# Nanobody variants against a bacterial 3-hydroxyacyl-ACP dehydratase

A phenylalanine on a β-strand is the lone aromatic residue at this site on bacterial 3-hydroxyacyl-ACP dehydratase, lying among aliphatic and charged side chains. No experiments inform this account: all structures and binding effects are computational predictions.

Target sequence: MRLTNGLFIIESIQDTEGGFEAVLRTNPEHPIYKAHFPGSPITPGVCIIQAAGELLEKILNRKLYLKTVKNVKFLSVIIPEEGKKIRYSFSNIAEDENGVKTQVVVSDDSTVYAKISLIFSNERL

Starting nanobody: QVQLVETGGGSVQAGDSLTLSCAASERISESYVIGWYRQVPGKEREPVAALSSYGGRTNYADSVEGRFTISRDNAKNTMYLRMSSLKPEDTAVYYCAAKYLRKGSELRTYWGQGTQVTVSS

Here is the predicted structure of the unmutated complex.
Amino acid sequence: MRLTNGLFIIESIQDTEGGFEAVLRTNPEHPIYKAHFPGSPITPGVCIIQAAGELLEKILNRKLYLKTVKNVKFLSVIIPEEGKKIRYSFSNIAEDENGVKTQVVVSDDSTVYAKISLIFSNERL
Amino acid sequence: QVQLVETGGGSVQAGDSLTLSCAASERISESYVIGWYRQVPGKEREPVAALSSYGGRTNYADSVEGRFTISRDNAKNTMYLRMSSLKPEDTAVYYCAAKYLRKGSELRTYWGQGTQVTVSS
């Protein structure tokens, strides 16, 4: 599923010394928040992971297929708010025979929302 | 290993133009980001311009936007920095950089040795 179709809006993608950083704007009007959860919108963890994959595909300009969620820690909930921005910081990007791996930190200036380690295949699984 | 070699530096007068070139030992089309950085003695190296594989987007430091242009020529395996309307504050050592993801290793930035640009009043 393509989550850039309204859950998050890409504001920027910047090169960093250790990798890349994407700044995204949250969308409190996204229909998913009516279901997750009524009166208490919370961004689903699977959407946080899917957005990381979609961003890495854009950054590396290749189709990637999630192979392994090696580690994931959801440290704080992402509550969508008008004008709210979050950062996806990609580091330790490497490629070997098992695929493309990366570590991802999802945060803003005051809060770390998630720390995720992912492995992607370049080929459909 | 990836080698990058800058050329085209020199001494010029304020208002002049210069074009820096950076030749790469690996295919420049396979890099994920190419860029130029500069360093004044006693200060940290600062970004000047970048061209990313994401949408072919360019990013420039505020101090050079509208005056400098980054580009690449994949056939010649070379990236460029065209500098116009040069100012004394542009005086620095300029480094080219390219970011590659090579199988068996991490994504890594490779650097050139630098070329001096001096702009006199």
């Amino acid at each position: 599923m393509r989550l850039t179709n309204g859950l998050f809006i890409i504001e920027s993608i910047q090169d960093t010394e250790g990798g890349f950083e994407a700044v995204l704007r949250t969308n409190p009007e996204h229909p998913i928040y009516k279901a997750h959860f009524p009166g208490s919108p919370i961004t689903p963890g699977v959407c946080i992971i899917q957005a990381a994959g979609e961003l890495l595909e854009k950054i590396l300009n290749r189709k990637l297929y999630l192979k392994t969620v090696k580690n994931v820690k959801f440290l704080s909930v992402i509550i969508p708010e008008e004008g709210k921005k979050i950062r996806y910081s990609f580091s330790n990007i490497a490629e070997d025979e098992n695929g493309v791996k990366t570590q991802v930190v999802v945060s803003d200036d005051s809060t770390v929302y998630a720390k995720i380690s992912l492995i992607f295949s370049n080929e459909r699984l | 290993q990836v080698q990058l070699v800058e050329t085209g530096g020199g001494s010029v007068q304020a208002g002049d133009s210069l074009t820096l070139s950076c030749a790469a030992s690996e295919r420049i089309s396979e890099s994920y980001v190419i860029g130029w950085y500069r360093q004044v003695p006693g200060k940290e190296r600062e970004p000047v311009a970048a061209l990313s594989s994401y949408g072919g987007r360019t990013n420039y430091a505020d101090s050079v936007e509208g005056r400098f242009t980054i580009s690449r020529d994949n056939a010649k395996n070379t990236m460029y920095l065209r500098m116009s309307s040069l100012k004394p504050e542009d005086t620095a050592v300029y480094y080219c950089a390219a970011k590659y993801l090579r199988k068996g290793s991490e994504l890594r930035t490779y650097w050139g040795q630098g070329t001096q640009v001096t702009v006199s009043s």

Numbering is sequential along each chain, not by an antibody scheme. The nanobody's CDR1 and CDR2 loops face target residues 13–20 and 58–62, while CDR3 reaches Asp15 and runs along residues 93–95. All mutations are in the nanobody, and each variant is built on and compared with the reference, the best design so far.

## Tyr32 to Gln, Ser52 to Tyr, Glu106 to Val

Tyr32 contacts target Leu60 and hydrogen-bonds to Arg62, Ser52 has no stable partner, and Glu106 rests on target Ala94. The variant scores above the starting design and becomes the reference. Gln32 retains only Leu60, Val106 keeps Ala94, and Tyr52 lies against target Gln14 and Asp15, bonding to the latter's backbone. That added contact may help, as may removing a carboxylate near an acidic target loop.

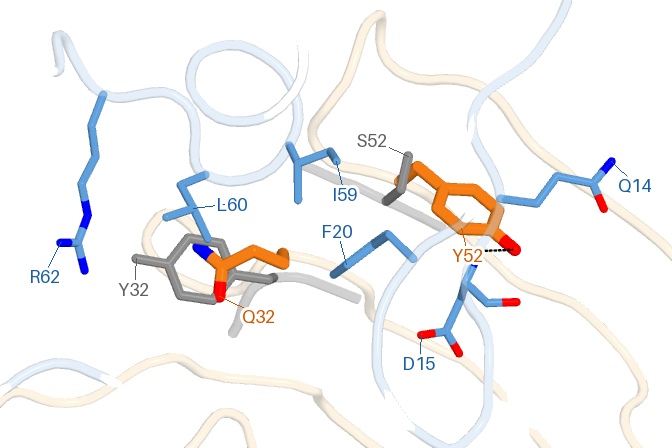
Tyr32 to Gln and Ser52 to Tyr near target Gln14, Asp15, Leu60 and Arg62, with old side chains gray, new ones orange and target residues blue. Here and below, any dashes link polar atoms that lie close in one sampled model; the text goes by what most predictions agree on, which may be fewer bonds.

## Ile34 to Leu, Tyr54 to Phe, Val106 to Pro

Ile34 has no stable partner, Tyr54 lies against target Ile13 and Lys58, and Val106 against Ala94. Predicted affinity is essentially unchanged, and the reference stays. Phe54 adds target Ile59, but Pro106 only grazes the surface and binder Lys99 packs less against Asp15, so gains and losses may cancel.

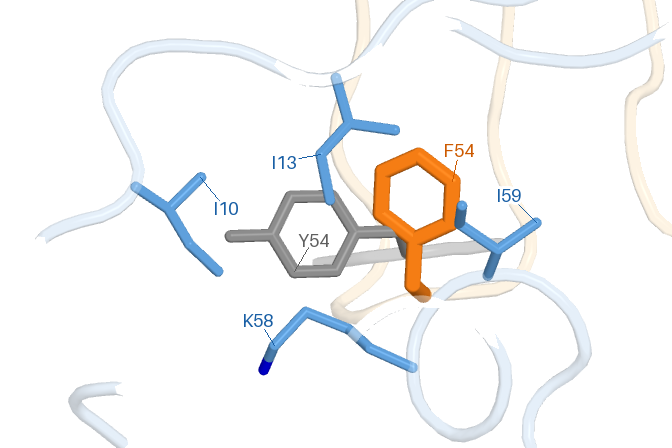
Tyr54 to Phe beside target Ile13, Lys58 and Ile59.

## Tyr52 to Trp, Arg57 to Glu, Leu101 to Arg

Tyr52 contacts target Gln14 and Asp15, Arg57 is free, and Leu101 nestles against target Leu60 and residues 93–95. The variant ranks far lower. The pose changes, with Trp52 moving to target Ile10, Ile13, Lys58 and Ile59. Glu57 and Arg101 form salt bridges with target Lys58 and Glu95, but Arg101 approaches the like-charged Arg62 and abandons Ile93, probably a poor exchange.

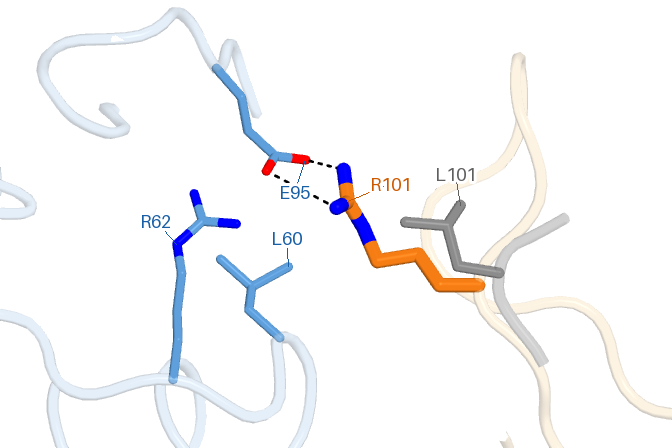
Leu101 to Arg near target Leu60, Arg62 and Glu95, with the old binder laid onto the new pose.

## Ser53 to Asn, Tyr54 to Thr, Ser105 to His

Ser53 brushes target Ile59 and Asn61, Tyr54 covers Ile13 and Lys58, and Ser105 pairs with Glu95 backbone to backbone. Predicted affinity falls sharply. The nanobody relocates, placing His105 on target Lys73 and Phe74. Losing the ring at 54 may weaken the original anchorage.

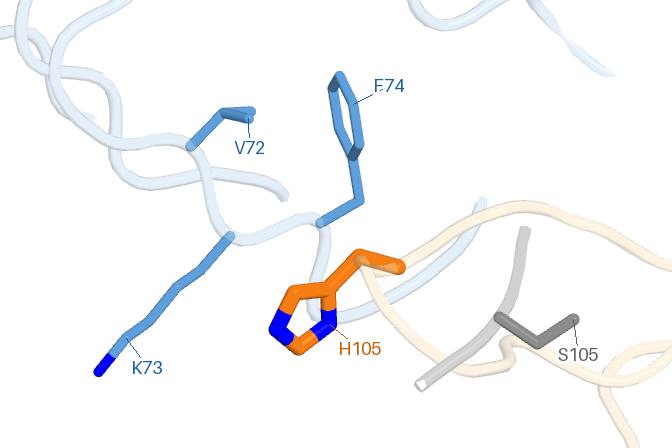
Ser105 to His near target Lys73 and Phe74, with the old binder laid onto the new pose.

## Tyr52 to Val, Asn59 to Tyr, Lys103 to His

Tyr52 bonds to the target's Asp15 backbone, binder Asn59 grazes Gln14, and Lys103 contacts Glu95. The variant scores far below the reference. No reliable pose emerges, leaving the cause uncertain, although valine cannot supply tyrosine's hydrogen bond.

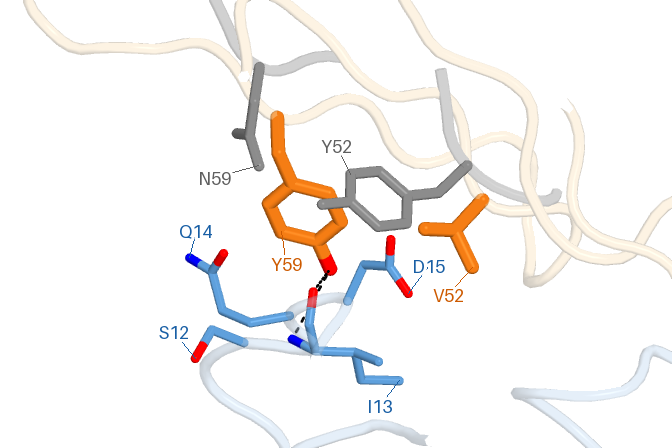
Tyr52 to Val and Asn59 to Tyr beside target Gln14 and Asp15.

## Tyr52 to Val, Lys99 to Glu

Both original residues contact target Asp15, Lys99 through a salt bridge. Lys99 also touches Phe20 and bonds to the Thr16 backbone. The pair is predicted to impair binding severely. The complex cannot be placed confidently. Glu99 would plausibly repel Asp15, but Val52 may share the blame.

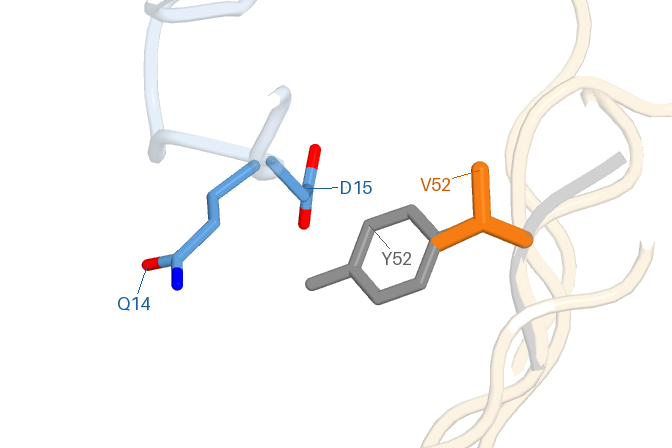
Tyr52 to Val near target Gln14 and Asp15, with the variant laid onto the earlier pose.

## Tyr54 to Asp, Leu101 to Phe, Ser105 to Thr

Tyr54 covers target Ile13 and Lys58, Leu101 meets Leu60 and residues 93–95, and Ser105 pairs with Glu95. The variant ranks lower. Thr105 preserves the pairing and Phe101 adds target Arg62 and Val100, but Asp54 shifts to Asn61 and binder Gln32 loses Leu60. Uncovering hydrophobic Ile13 may outweigh the additions.

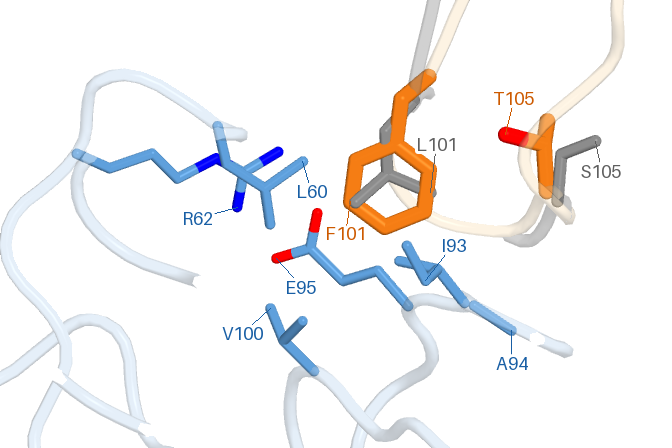
Leu101 to Phe and Ser105 to Thr beside target Leu60, Arg62, Glu95 and Val100.

## Lys99 to Asn, Leu101 to Val, Gly104 to Leu

These CDR3 residues respectively bridge to target Asp15, pack against Leu60 and Ile93, and bond to the Glu95 backbone. Predicted affinity falls steeply. No dependable pose results, perhaps because a charge pair and hydrophobic reach are removed together.

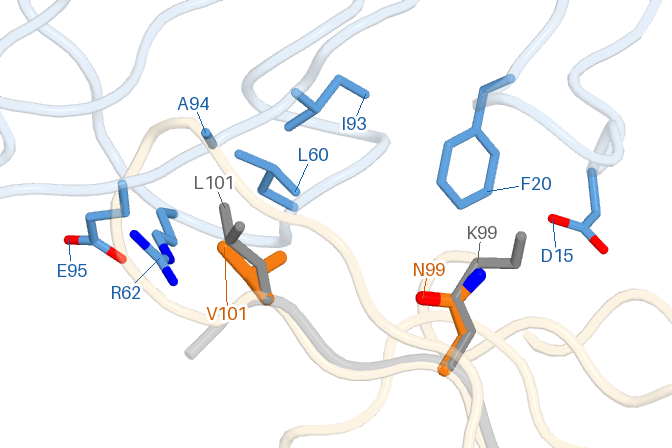
Lys99 to Asn and Leu101 to Val near target Asp15, Phe20 and Leu60, with the variant laid onto the earlier pose.

## Tyr54 to Phe, Gly55 to Asp

Tyr54 touches target Ile13 and Lys58, while Gly55 has no stable partner. The variant ranks higher and becomes the reference. Phe54 again reaches target Ile59, and binder Lys99 gains a bond to the Gly19 backbone. Asp55 makes no steady contact. Since Phe54 also appeared in a neutral variant, it cannot take sole credit.

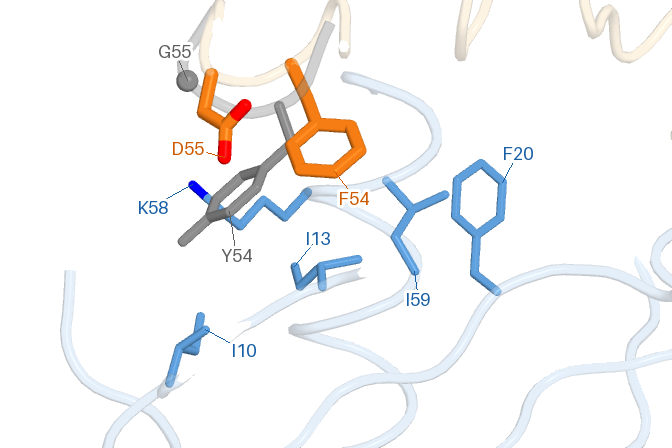
Tyr54 to Phe and Gly55 to Asp near target Ile13, Lys58 and Ile59.

## Phe54 to Trp, Tyr100 to Ala, Gly104 to Asp

Phe54 contacts target Ile13, Lys58 and Ile59, Tyr100 has no stable partner, and Gly104 pairs with Glu95. These mutations are predicted to improve binding and are carried forward. Trp54 adds target Gln14 and Phe20 and hydrogen-bonds to the Ile13 backbone and Lys58. Asp104 keeps the pairing, and binder Leu101 gains target Arg62 and Val100, while binder Val33 and Tyr52 lose contacts. The indole, a broad ring with a hydrogen-bond donor, is a plausible but unisolated cause.

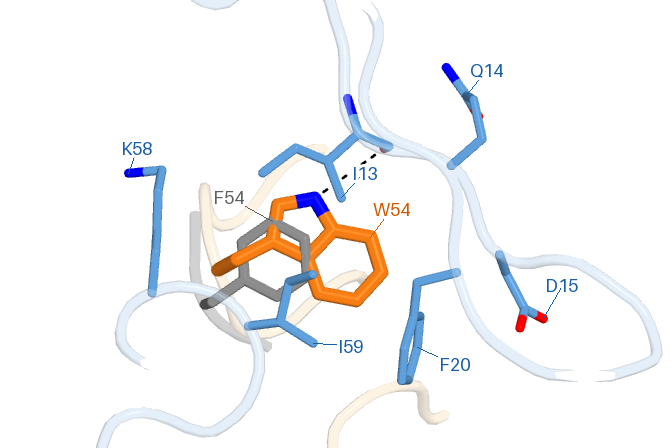
Phe54 to Trp among target Ile13, Gln14, Phe20, Lys58 and Ile59.

## Gln32 to Leu, Ser53 to Thr, Ser105 to Glu

Gln32 now contacts target Phe20, Ile59 and Leu60, Ser53 grazes Ile59, and Ser105 pairs with Glu95. The variant scores below the reference. Leu32 and Thr53 both lose Ile59, and binder Trp54 loses its Ile13 bond, although Tyr52 regains its Asp15 bond. Glu105 keeps the pairing but adds charge near an acidic loop, another possible cost.

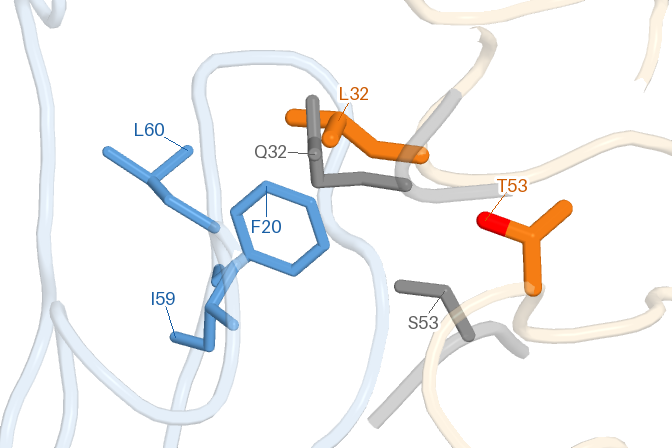
Gln32 to Leu and Ser53 to Thr near target Phe20, Ile59 and Leu60.

## Trp54 to Tyr, Arg57 to Lys, Val106 to Pro

Trp54 and Arg57 both bond to the target's Ile13 backbone, and Val106 touches Ala94. Predicted affinity falls markedly. Both bonds disappear, Tyr54 covers only Ile13 and Lys58, and Pro106 skims the surface. Because Pro106 also occurred in the neutral variant, the CDR2 losses seem the likelier cause.

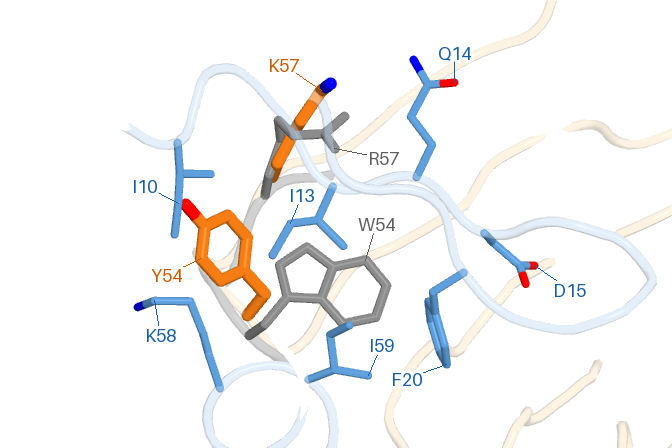
Trp54 to Tyr and Arg57 to Lys beside target Ile13, Phe20 and Lys58.

## Tyr52 to Ser, Leu101 to Val, Ser105 to Lys

Tyr52 now only brushes target Gln14 and Asp15, Leu101 spans Leu60 to Val100, and Ser105 pairs with Glu95. The variant ranks much lower. Its pose is unresolved. The starting design accommodated Ser52, which casts more suspicion on the shortened Val101 or on Lys105.

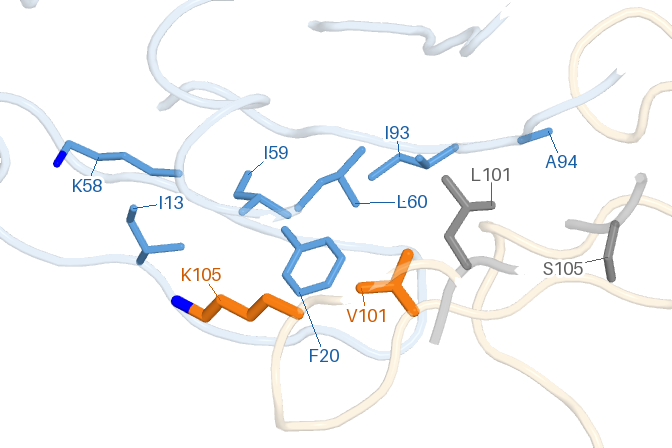
Leu101 to Val and Ser105 to Lys, shown with target Leu60, Ile93 and Ala94.

## Gln32 to Leu, Ser53 to Trp, Leu107 to Tyr

Gln32 touches target Phe20, Ile59 and Leu60, Ser53 grazes Ile59, and Leu107 contacts Phe20 and Ile93. The combination is predicted to impair binding greatly. Leu32 loses Leu60, Trp53 meets target Asn61, and Tyr107 trades Phe20 for Gly19 while retaining Ile93. Binder Trp54 loses its Ile13 bond and Lys99 leaves Phe20, suggesting that added bulk disturbs the fit.

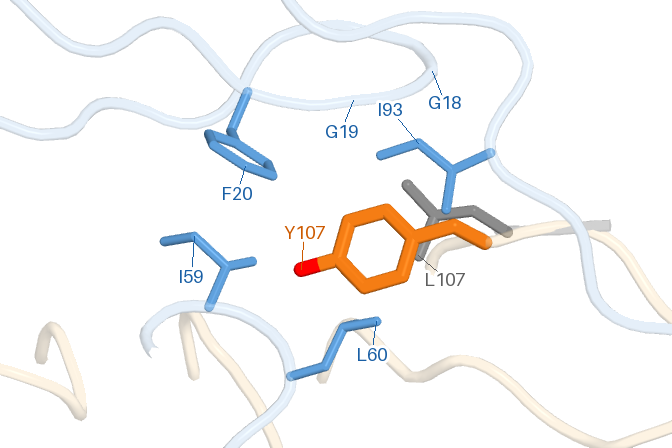
Leu107 to Tyr near target Gly19, Phe20 and Ile93.

## Trp54 to Thr, Arg102 to Lys

Trp54 spans target Ile13, Gln14, Phe20, Lys58 and Ile59, whereas Arg102 only grazes Glu95. The variant scores far below the reference. Thr54 retains just Lys58 and Ile59, and Lys102 remains peripheral, so the missing indole probably explains most of the decline.

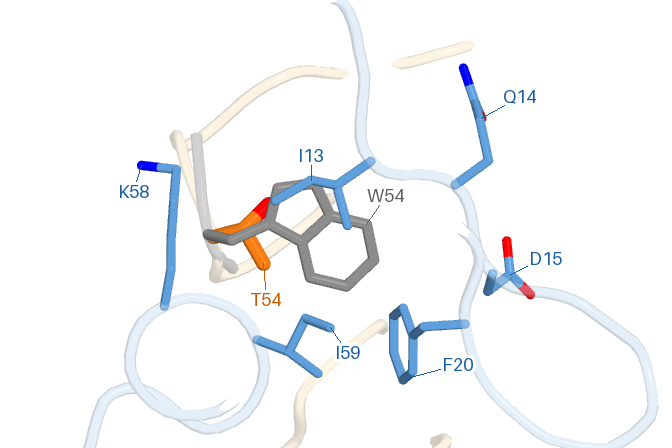
Trp54 to Thr beside target Ile13, Phe20, Lys58 and Ile59.

## Tyr52 to Gly, Ser53 to Asp, Ser105 to Tyr

Tyr52 and Ser53 lightly touch target Asp15 and Ile59 respectively, and Ser105 pairs with Glu95. Predicted affinity falls substantially. The model finds no convincing pose, and these modest original contacts do not explain why.

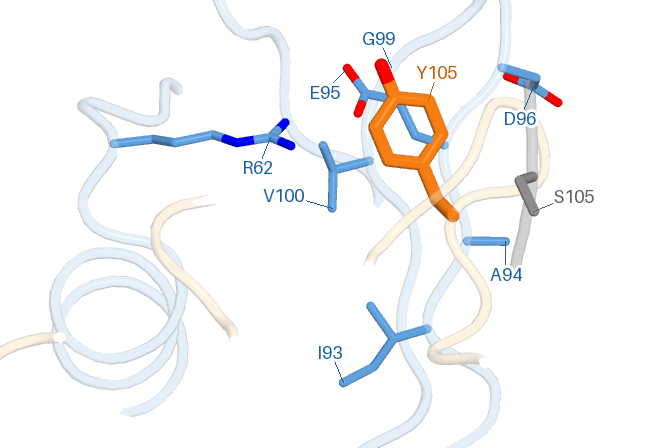
Ser105 to Tyr near target Ala94, Glu95 and Asp96, with the variant laid onto the earlier pose.

## Leu101 to Lys, Arg102 to Ser

Leu101 contacts target Leu60, residues 93–95 and Val100, and its backbone bonds to Arg62. Arg102 brushes Glu95. The variant ranks far lower. No trustworthy pose is obtained. Like arginine earlier, lysine would bring positive charge into a largely hydrophobic patch beside Arg62.

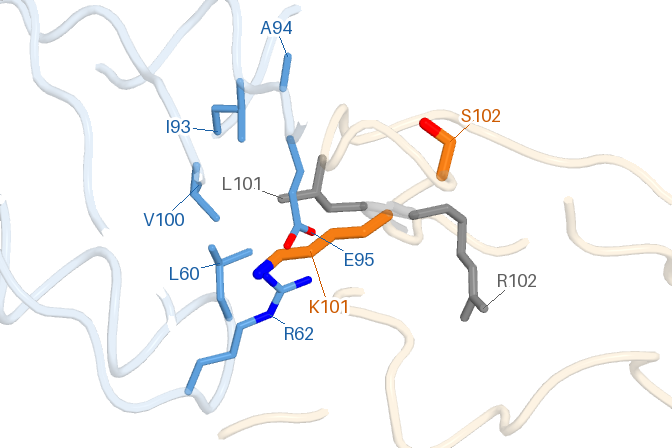
Leu101 to Lys and Arg102 to Ser near target Leu60, Arg62 and Glu95, with the variant laid onto the earlier pose.

## Final design and target preferences

The best design carries Gln32, Tyr52, Trp54, Asp55, Ala100, Asp104 and Val106. It ranks far above the start, with a confidently predicted interface.

Final nanobody: QVQLVETGGGSVQAGDSLTLSCAASERISESQVIGWYRQVPGKEREPVAALYSWDGRTNYADSVEGRFTISRDNAKNTMYLRMSSLKPEDTAVYYCAAKALRKDSVLRTYWGQGTQVTVSS

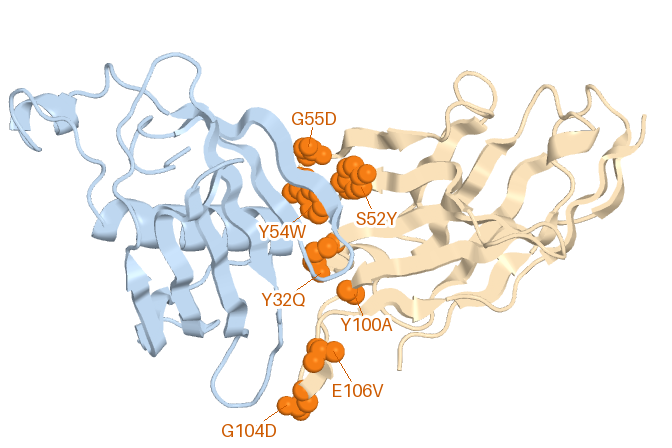
The final complex, with the target pale blue, the binder pale orange and side chains that differ from the start as orange spheres.

The predictions favor hydrophobic cover around target Phe20, edged with hydrogen bonds. Binder position 54 suits a large aromatic, preferably tryptophan, across target Ile13, Lys58 and Ile59, with binder Arg57 also bonding to Ile13. Binder Lys99 supplies the positive partner for target Asp15. Leucines at 101 and 107 cover target Leu60, Ile93 and Phe20, assisted by binder Gln32. Binder positions 104, 105 and 107 pair with the target's 93–95 backbone, and the first two can keep that pairing with different side chains.

The predictions disfavor small residues at 54, loss of the charge at 99, valine or positive charge at 101, and added bulk at 53 and 107. Because every variant combines mutations, these single-position preferences remain inferences.